Client: My target is the chemotaxis protein CheW from Xanthomonadales: MNDVQTSAAVQHLTFNLADEEYGIDILSVREIRGWSPVTRIPQAPDYVLGVINLRGAIVPVLDMRIRFGLPVVERDKNAVTIIVAINERNFGIVVDNVSDVVSIGSDQIQPVPDMGAVIDTRYLRGLVRQDDRMVLLLDIEKLMKPDDMESLNAALPAAADVVA

The starting minibinder is: SYAKYLSPELFFEVMSKFLKIALNAENAEEVLKGLEEAAEEYKKKGLKYAYLFALEVIEEFKRIAKNVKDEEEFYEANYEFLDYLKEVELSQ

This is the structural model for those sequences.
């Protein structure tokens, strides 16, 4: 069968956290910026580092190591903030470095086993093995819990109060 | 668009290359240089429609980025360019 529908490829941006490679759907990616300090928000969830002013919009920034319970390290010059859309809102996610853009067919996606998983599998929608590397596919809609979203919204500063 | 003349496999390979160029660039010159190098590679390999598609993409980037003067204007233009690439991919 040569039906393109059964093996349609989707482009993914891949990045690294603590020596593991993760992928997100490229359709959700808005831009990639070098890491820069954020404005802290009192009473935000612990995985929310703070906010940035991105061209007049307040964008919350998540520390992906904290979100996933990974060891926290000092960021170096390779760290980046990936701006992603989650439910029509922009968020920054801080990662160790960006790796690649790869094409992944739905037939390449395998279930993530519970045993031996590096992070809580509720954040994962599958894994892909390409050559000698493994990419853990994230479900970015799971990164911000609804209750935490409400708390964050109540705590956000006005854009005028955040340095661009 | 010349994108429709590429095989599905070649189309996604070419799109991965363009997306990677755009996402990794820090200014408009780097995007343009990367795209021109990709186009030249396709021309040398005799990949006629990939070359013509790359030329289309180059002209669209030039249109989007014609007035970029600083870093923030670059990221705004590059976001529009990334959106263009994503729309091309979805149309296939």
């Amino acid at each position: 069968m040569n039906d393109v529908q059964t093996s349609a490829a989707v482009q993914h941006l891949t990045f690294n956290l603590a020596d593991e490679e993760y992928g997100i759907d490229i359709l959700s990616v808005r831009e990639i910026r070098g890491w820069s300090p954020v404005t802290r928000i009192p009473q935000a969830p612990d995985y929310v580092l703070g906010v940035i002013n991105l061209r007049g919009a307040i964008v919350p920034v998540l520390d992906m190591r904290i979100r996933f319970g990974l060891p926290v390290v000092e960021r170096d010059k390779n760290a980046v903030t990936i701006i992603v859309a989650i439910n029509e809102r922009n968020f920054g996610i801080v990662v160790d470095n960006v790796s690649d853009v790869v094409s992944i067919g739905s037939d390449q996606i395998q279930p993530v086993p519970d045993m031996g998983a590096v992070i809580d599998t509720r954040y994962l929608r599958g894994l892909v093995r390409q050559d000698d590397r493994m990419v853990l596919l994230l479900d970015i809609e799971k990164l911000m819990k609804p209750d935490d979203m409400e708390s964050l919204n109540a705590a956000l500063p006005a854009a005028a109060d955040v340095v661009a | 668009s010349y994108a429709k003349y590429l095989s599905p496999e070649l189309f996604f390979e070419v799109m991965s290359k363009f997306l990677k160029i755009a996402l990794n660039a820090e200014n408009a010159e780097e995007v343009l240089k990367g795209l021109e190098e990709a186009a030249e590679e396709y021309k040398k390999k005799g990949l006629k429609y990939a070359y013509l598609f790359a030329l289309e993409v180059i002209e669209e980037f030039k249109r989007i980025a014609k007035n970029v003067k600083d870093e923030e204007e670059f990221y705004e233009a590059n976001y529009e360019f990334l959106d263009y690439l994503k729309e091309v991919e979805l149309s296939q």

How does it sit?

Consultant: Binder helix 1 lies against target Gln11, Ile26 and Val101, while helix 4 follows the strand from target Arg30 to Arg33. Every structure and outcome here is computed, not measured in a laboratory.

Client: Substitutions are always in the binder, and their contacts on the target. What about Phe12Asp + Glu89Leu? Phe12 touches Ala9, and both old residues hydrogen-bond to Gln11.

Consultant: A large predicted gain makes this the incumbent, the design that subsequent variants build on. Asp12 keeps its backbone bond to Gln11 and adds a hydrogen bond to Ser103, while Leu89 rests against Gln11. Either substitution could be responsible.

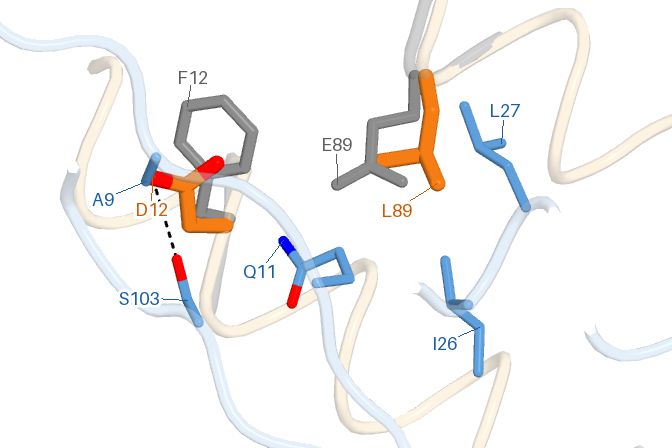
Phe12Asp + Glu89Leu near target Gln11 and Ser103, with old side chains gray, new ones orange and target residues blue. Here and below, any dashes link polar atoms that lie close in one sampled model; the text follows the consensus of the predictions, so the two can differ.

Client: Tyr75 lies against Glu31 and Arg33. What does Tyr75Met do?

Consultant: It is predicted to weaken binding greatly. Methionine keeps only Glu31, suggesting that the ring's broad contact with Arg33 matters.

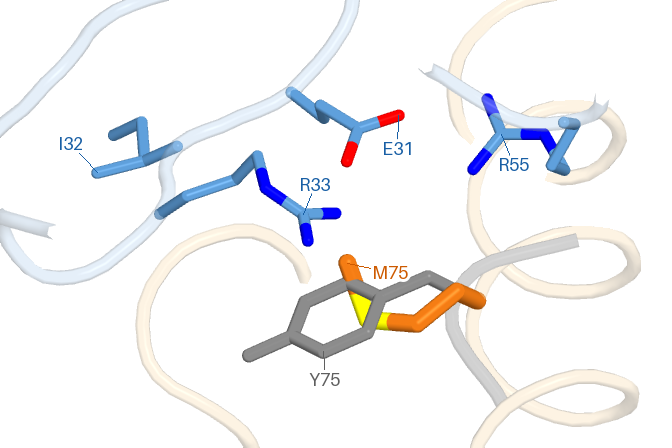
Tyr75Met beside target Glu31 and Arg33.

Client: And Ser16Asp + Leu19Ile? Ser16 bonds to Gln11 and touches Val101; Leu19 meets Gln11 and Ile26.

Consultant: A large predicted loss. Asp16 adds hydrogen bonds to Ser103, but binder Asp12 loses its own, and Ile19 leaves Gln11. The new bonds may merely displace useful ones.

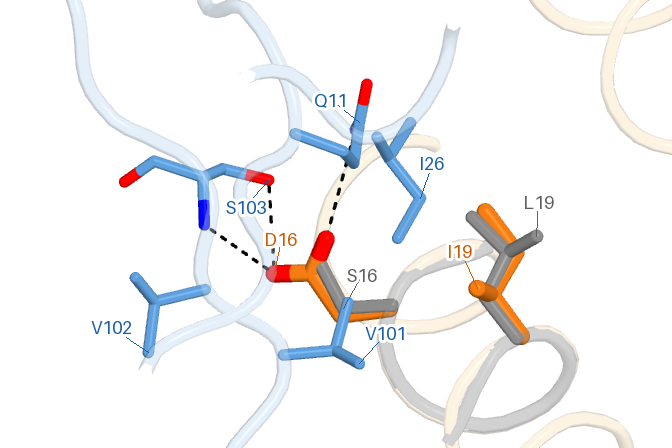
Ser16Asp + Leu19Ile near target Gln11, Val101 and Ser103.

Client: Leu23 contacts Ile26, Val29 and Ile32. How does Leu23Val fare?

Consultant: It is predicted to strengthen binding and joins the incumbent. Valine nestles among Leu13, Ile32, Val98 and Val101, a hydrophobic patch that probably suits its compact shape.

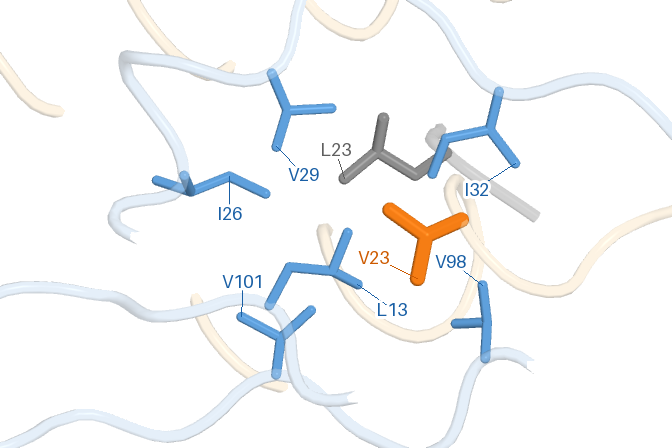
Leu23Val among target Leu13, Ile32, Val98 and Val101.

Client: What about Lys20His + Tyr79Ala? Lys20 forms a salt bridge with Asp100; Tyr79 covers Arg30 and Glu31.

Consultant: A predicted gain, so both carry forward. His20 hydrogen-bonds to Asp100, Ala79 touches Glu31, and binder Glu72 and Glu76 gain salt bridges to Arg55. Removing bulk may let helix 4 settle, though neither substitution is isolated.

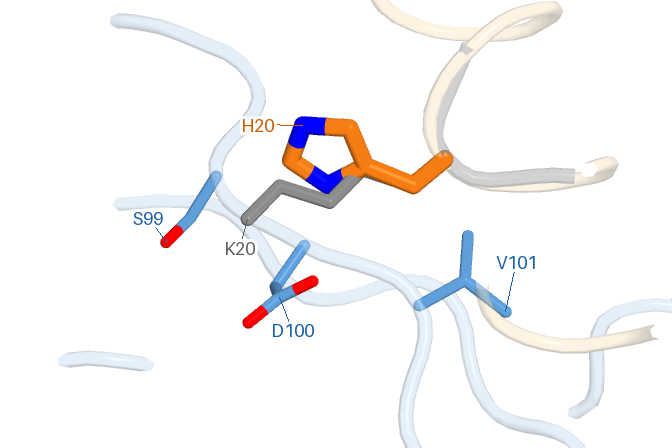
Lys20His beside target Asp100.

Client: Leu82 only grazes Arg30, Glu31 and Ile32. What happens with Leu82Ala?

Consultant: The predicted loss is large. Alanine makes no lasting contact, and binder Asp12 and Glu76 lose interactions too. Leucine may brace the binder's position.

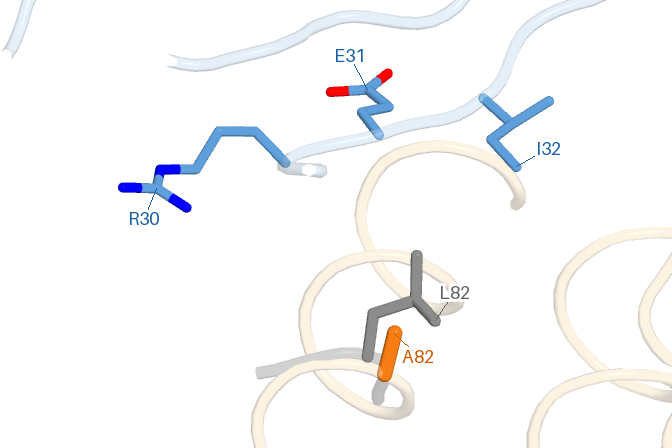
Leu82Ala near target Arg30, Glu31 and Ile32.

Client: And Tyr75Glu + Leu89Val? Tyr75 now lies on Arg33 and bonds to the Gly34 backbone; Leu89 touches Gln11.

Consultant: Binding is predicted to weaken sharply. Glu75 keeps both contacts and adds a salt bridge to Arg33, while Val89 scarcely reaches Gln11. Charge pairing apparently cannot offset the lost bulk at one or both sites.

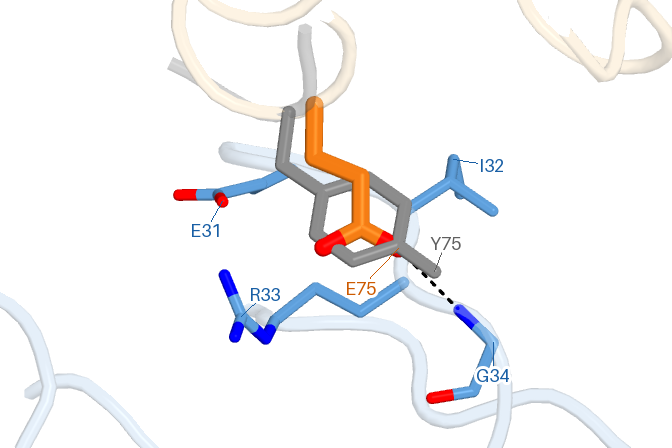
Tyr75Glu beside target Arg33 and Gly34.

Client: What about Leu19Ile alone? The leucine contacts Gln11, Ile26 and Val101.

Consultant: A predicted loss. Isoleucine gives up Gln11, and binder Val23 loses Val98 and Val101. Branching nearer the backbone may disturb how helix 1 sits.

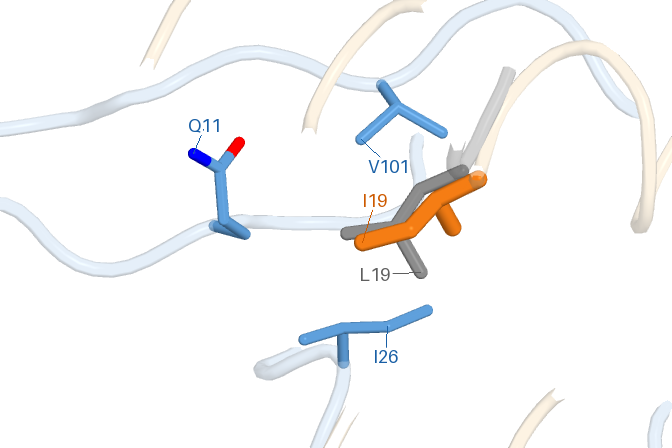
Leu19Ile among target Gln11, Ile26 and Val101.

Client: Glu76 pairs with Arg55. How does Glu76Gln compare?

Consultant: Predicted binding is essentially unchanged, and the incumbent stays. Glutamine touches Arg55 without the salt bridge, so that charge seems dispensable.

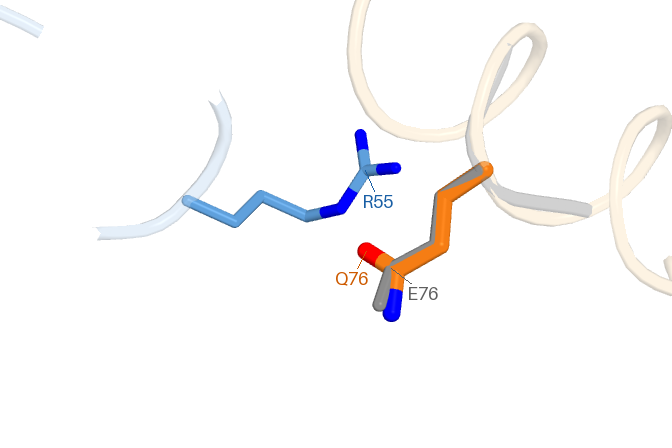
Glu76Gln beside target Arg55.

Client: And Met15Leu + Tyr75Gln? Met15 brushes Gln11; Tyr75 holds Arg33 and Gly34.

Consultant: This variant brings a large predicted loss. Leu15 has no stable contact, and Gln75 hydrogen-bonds to Arg33 but loses Gly34. The missing ring is a plausible cause, though Leu15 may contribute.

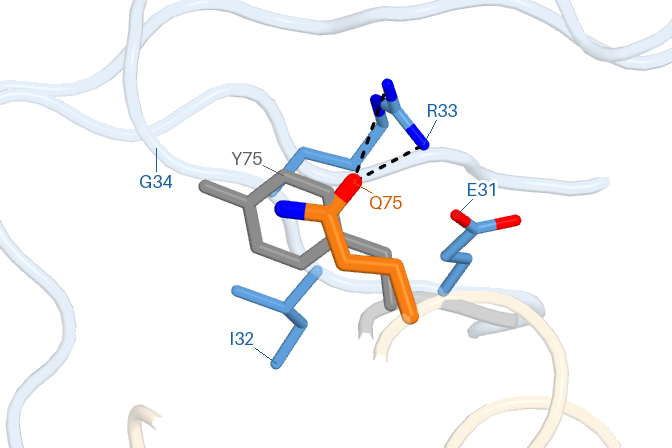
Tyr75Gln near target Arg33 and Gly34.

Client: Asp12 bonds to Gln11 and Ser103, and His20 to Asp100. What does Asp12Ser + His20Arg do?

Consultant: The prediction is about level, so neither is kept. Serine bonds to the same partners, and arginine forms a salt bridge with Asp100. Both sites appear to accept other polar residues.

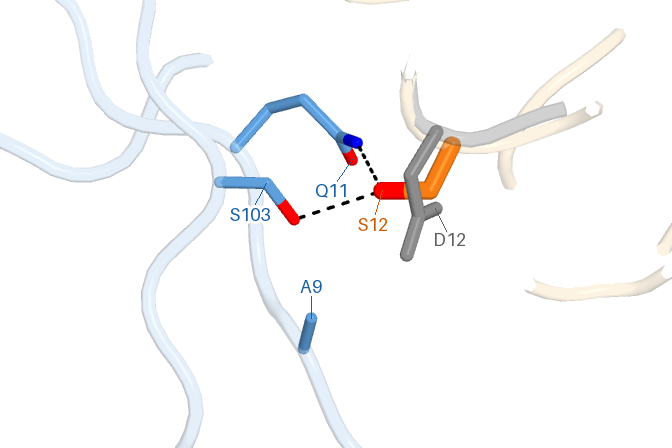
Asp12Ser near target Gln11 and Ser103.

Client: What about His20Tyr + Ala79Phe, where the old residues meet Asp100 and Glu31?

Consultant: It is predicted to weaken binding substantially. Tyr20 touches Asp100 without the hydrogen bond, Phe79 leans on Arg30, and binder Val23 loses part of its patch. Either ring might hold the surfaces apart.

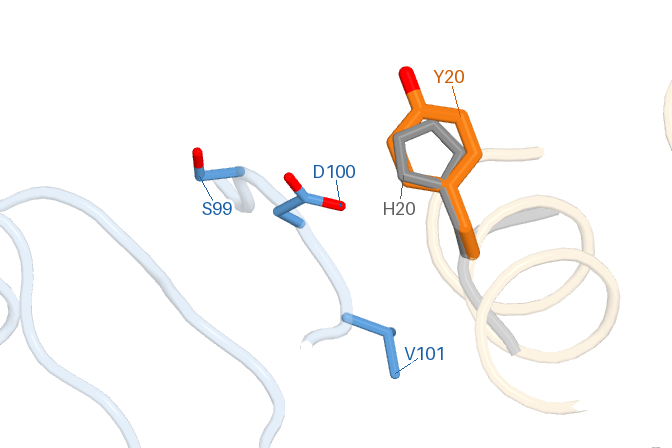
His20Tyr beside target Asp100 and Val101.

Client: And Asp12His + Lys86Ile? Asp12 engages Gln11 and Ser103; Lys86 bonds to the backbone of Leu27 and Val29.

Consultant: A large predicted loss. The binder cannot be placed reliably, so no new contacts explain it. Isoleucine's side chain cannot donate hydrogen bonds as lysine's does, which may matter.

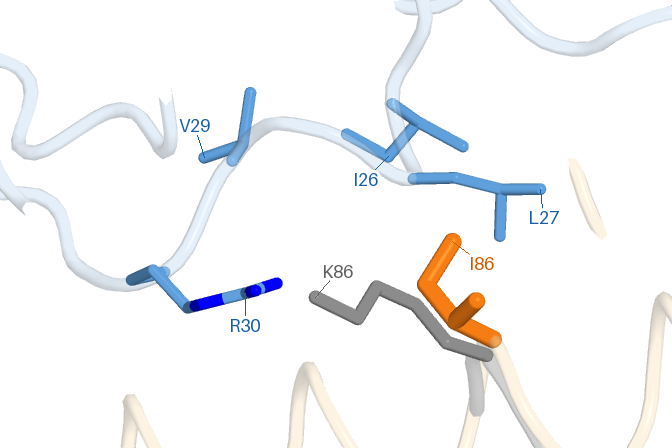
Lys86Ile, laid onto the earlier design's pose, near target Leu27 and Val29.

Client: Val23 sits in its hydrophobic patch, and Tyr75 against Arg33 and Gly34. How does Val23Met + Tyr75Asn fare?

Consultant: The predicted loss is steep. Met23 keeps Leu13 and Ile32 but loses Val98 and Val101; Asn75 loses Gly34. Both sites probably fit less well.

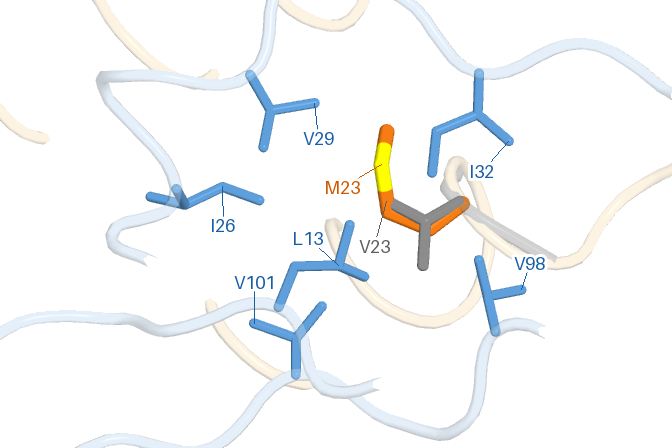
Val23Met among target Leu13, Ile32, Val98 and Val101.

Client: What about Asn24Val + Glu76Trp? Asn24 skims Val98 and Ser99; Glu76 pairs with Arg55.

Consultant: No appreciable change is predicted, and the incumbent stands. Val24 remains peripheral and Trp76 rests on Arg55, suggesting tolerant positions.

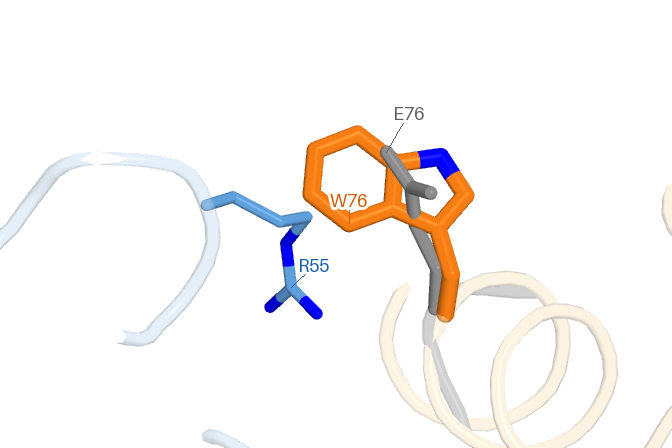
Glu76Trp beside target Arg55.

Client: And Tyr75Asp + Leu89Ile? The tyrosine meets Arg33 and Gly34, the leucine Gln11.

Consultant: The pair is predicted to weaken binding greatly. The binder shifts, with Asp75 disengaged and Ile89 against Ile26 and Val101. Aspartate may be too short to anchor helix 4.

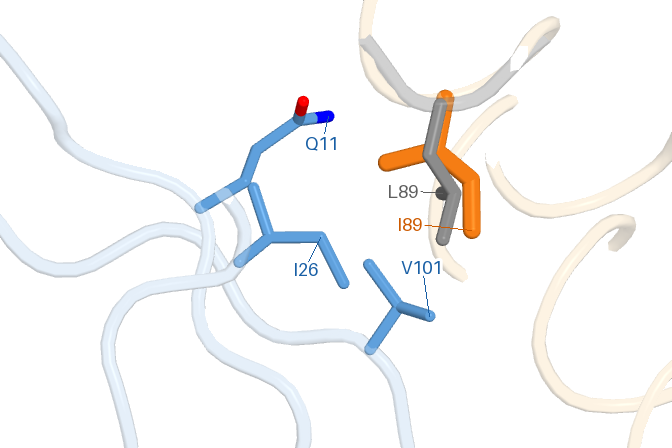
Leu89Ile near target Gln11, Ile26 and Val101, with the old binder laid onto the new pose.

Client: Val23 touches Leu13, Ile32, Val98 and Val101. What does the reversal Val23Leu do?

Consultant: It gives a predicted loss. Leucine retains only Ile32, supporting the idea that this patch prefers a shorter side chain.

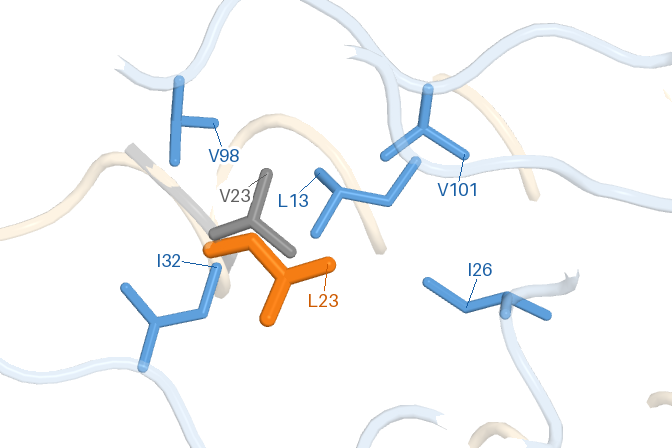
Val23Leu among target Leu13, Ile32, Val98 and Val101.

Client: And Ser16Met + Leu82Val? Ser16 bonds to Gln11; Leu82 lightly touches Arg30 through Ile32.

Consultant: Binding is predicted to weaken. Met16 trades the hydrogen bond for packing against Gln11, Val101 and Val102, Val82 makes no steady contact, and binder Leu19 leaves Gln11. Crowding at 16 or lost support at 82 could explain it.

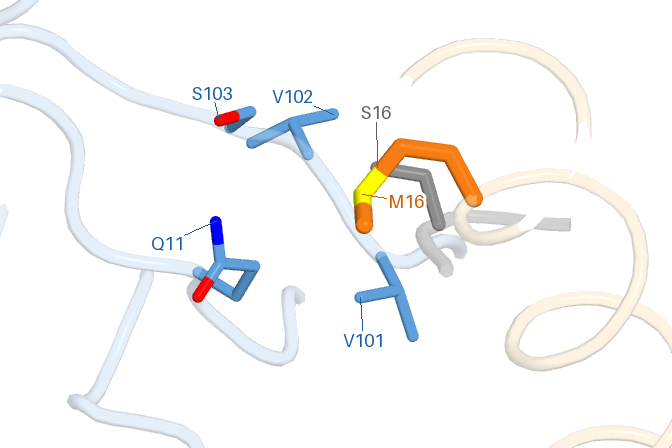
Ser16Met near target Gln11, Val101 and Val102.

Client: Which design is best overall?

Consultant: The incumbent carrying Phe12Asp + Lys20His + Leu23Val + Tyr79Ala + Glu89Leu, a large predicted gain over the start, with a confidently modelled interface: SYAKYLSPELFDEVMSKFLHIAVNAENAEEVLKGLEEAAEEYKKKGLKYAYLFALEVIEEFKRIAKNVKDEEEFYEANAEFLDYLKEVLLSQ

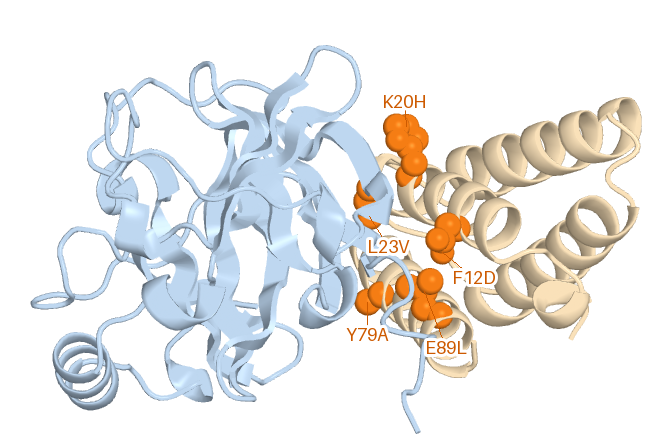
The final complex, with the target pale blue, the binder pale orange and side chains that differ from the start as orange spheres.

Client: What does this target want from a binder?

Consultant: On helix 1, the predictions favor compact, hydrophobic Val23 for the patch around target Ile32 and Val98, and leucine over isoleucine at 19. Around them, they favor polar residues at 12, 16 and 20 that bond to target Gln11, Ser103 and Asp100.

On helix 4, they favor Tyr75 against target Arg33 and Gly34, and Leu82 despite its light contact. Ala79, Lys86 and Leu89 also belong to the favored design, though their evidence comes only from paired substitutions. Glu72 pairs with target Arg33 and Arg55 but is never varied, while positions 24 and 76 look permissive.

The predictions argue against replacing Tyr75, shrinking Leu82, lengthening Val23, or putting large rings at 20 and 79 together. An added hydrogen bond or salt bridge seems a poor trade when it costs the surrounding fit.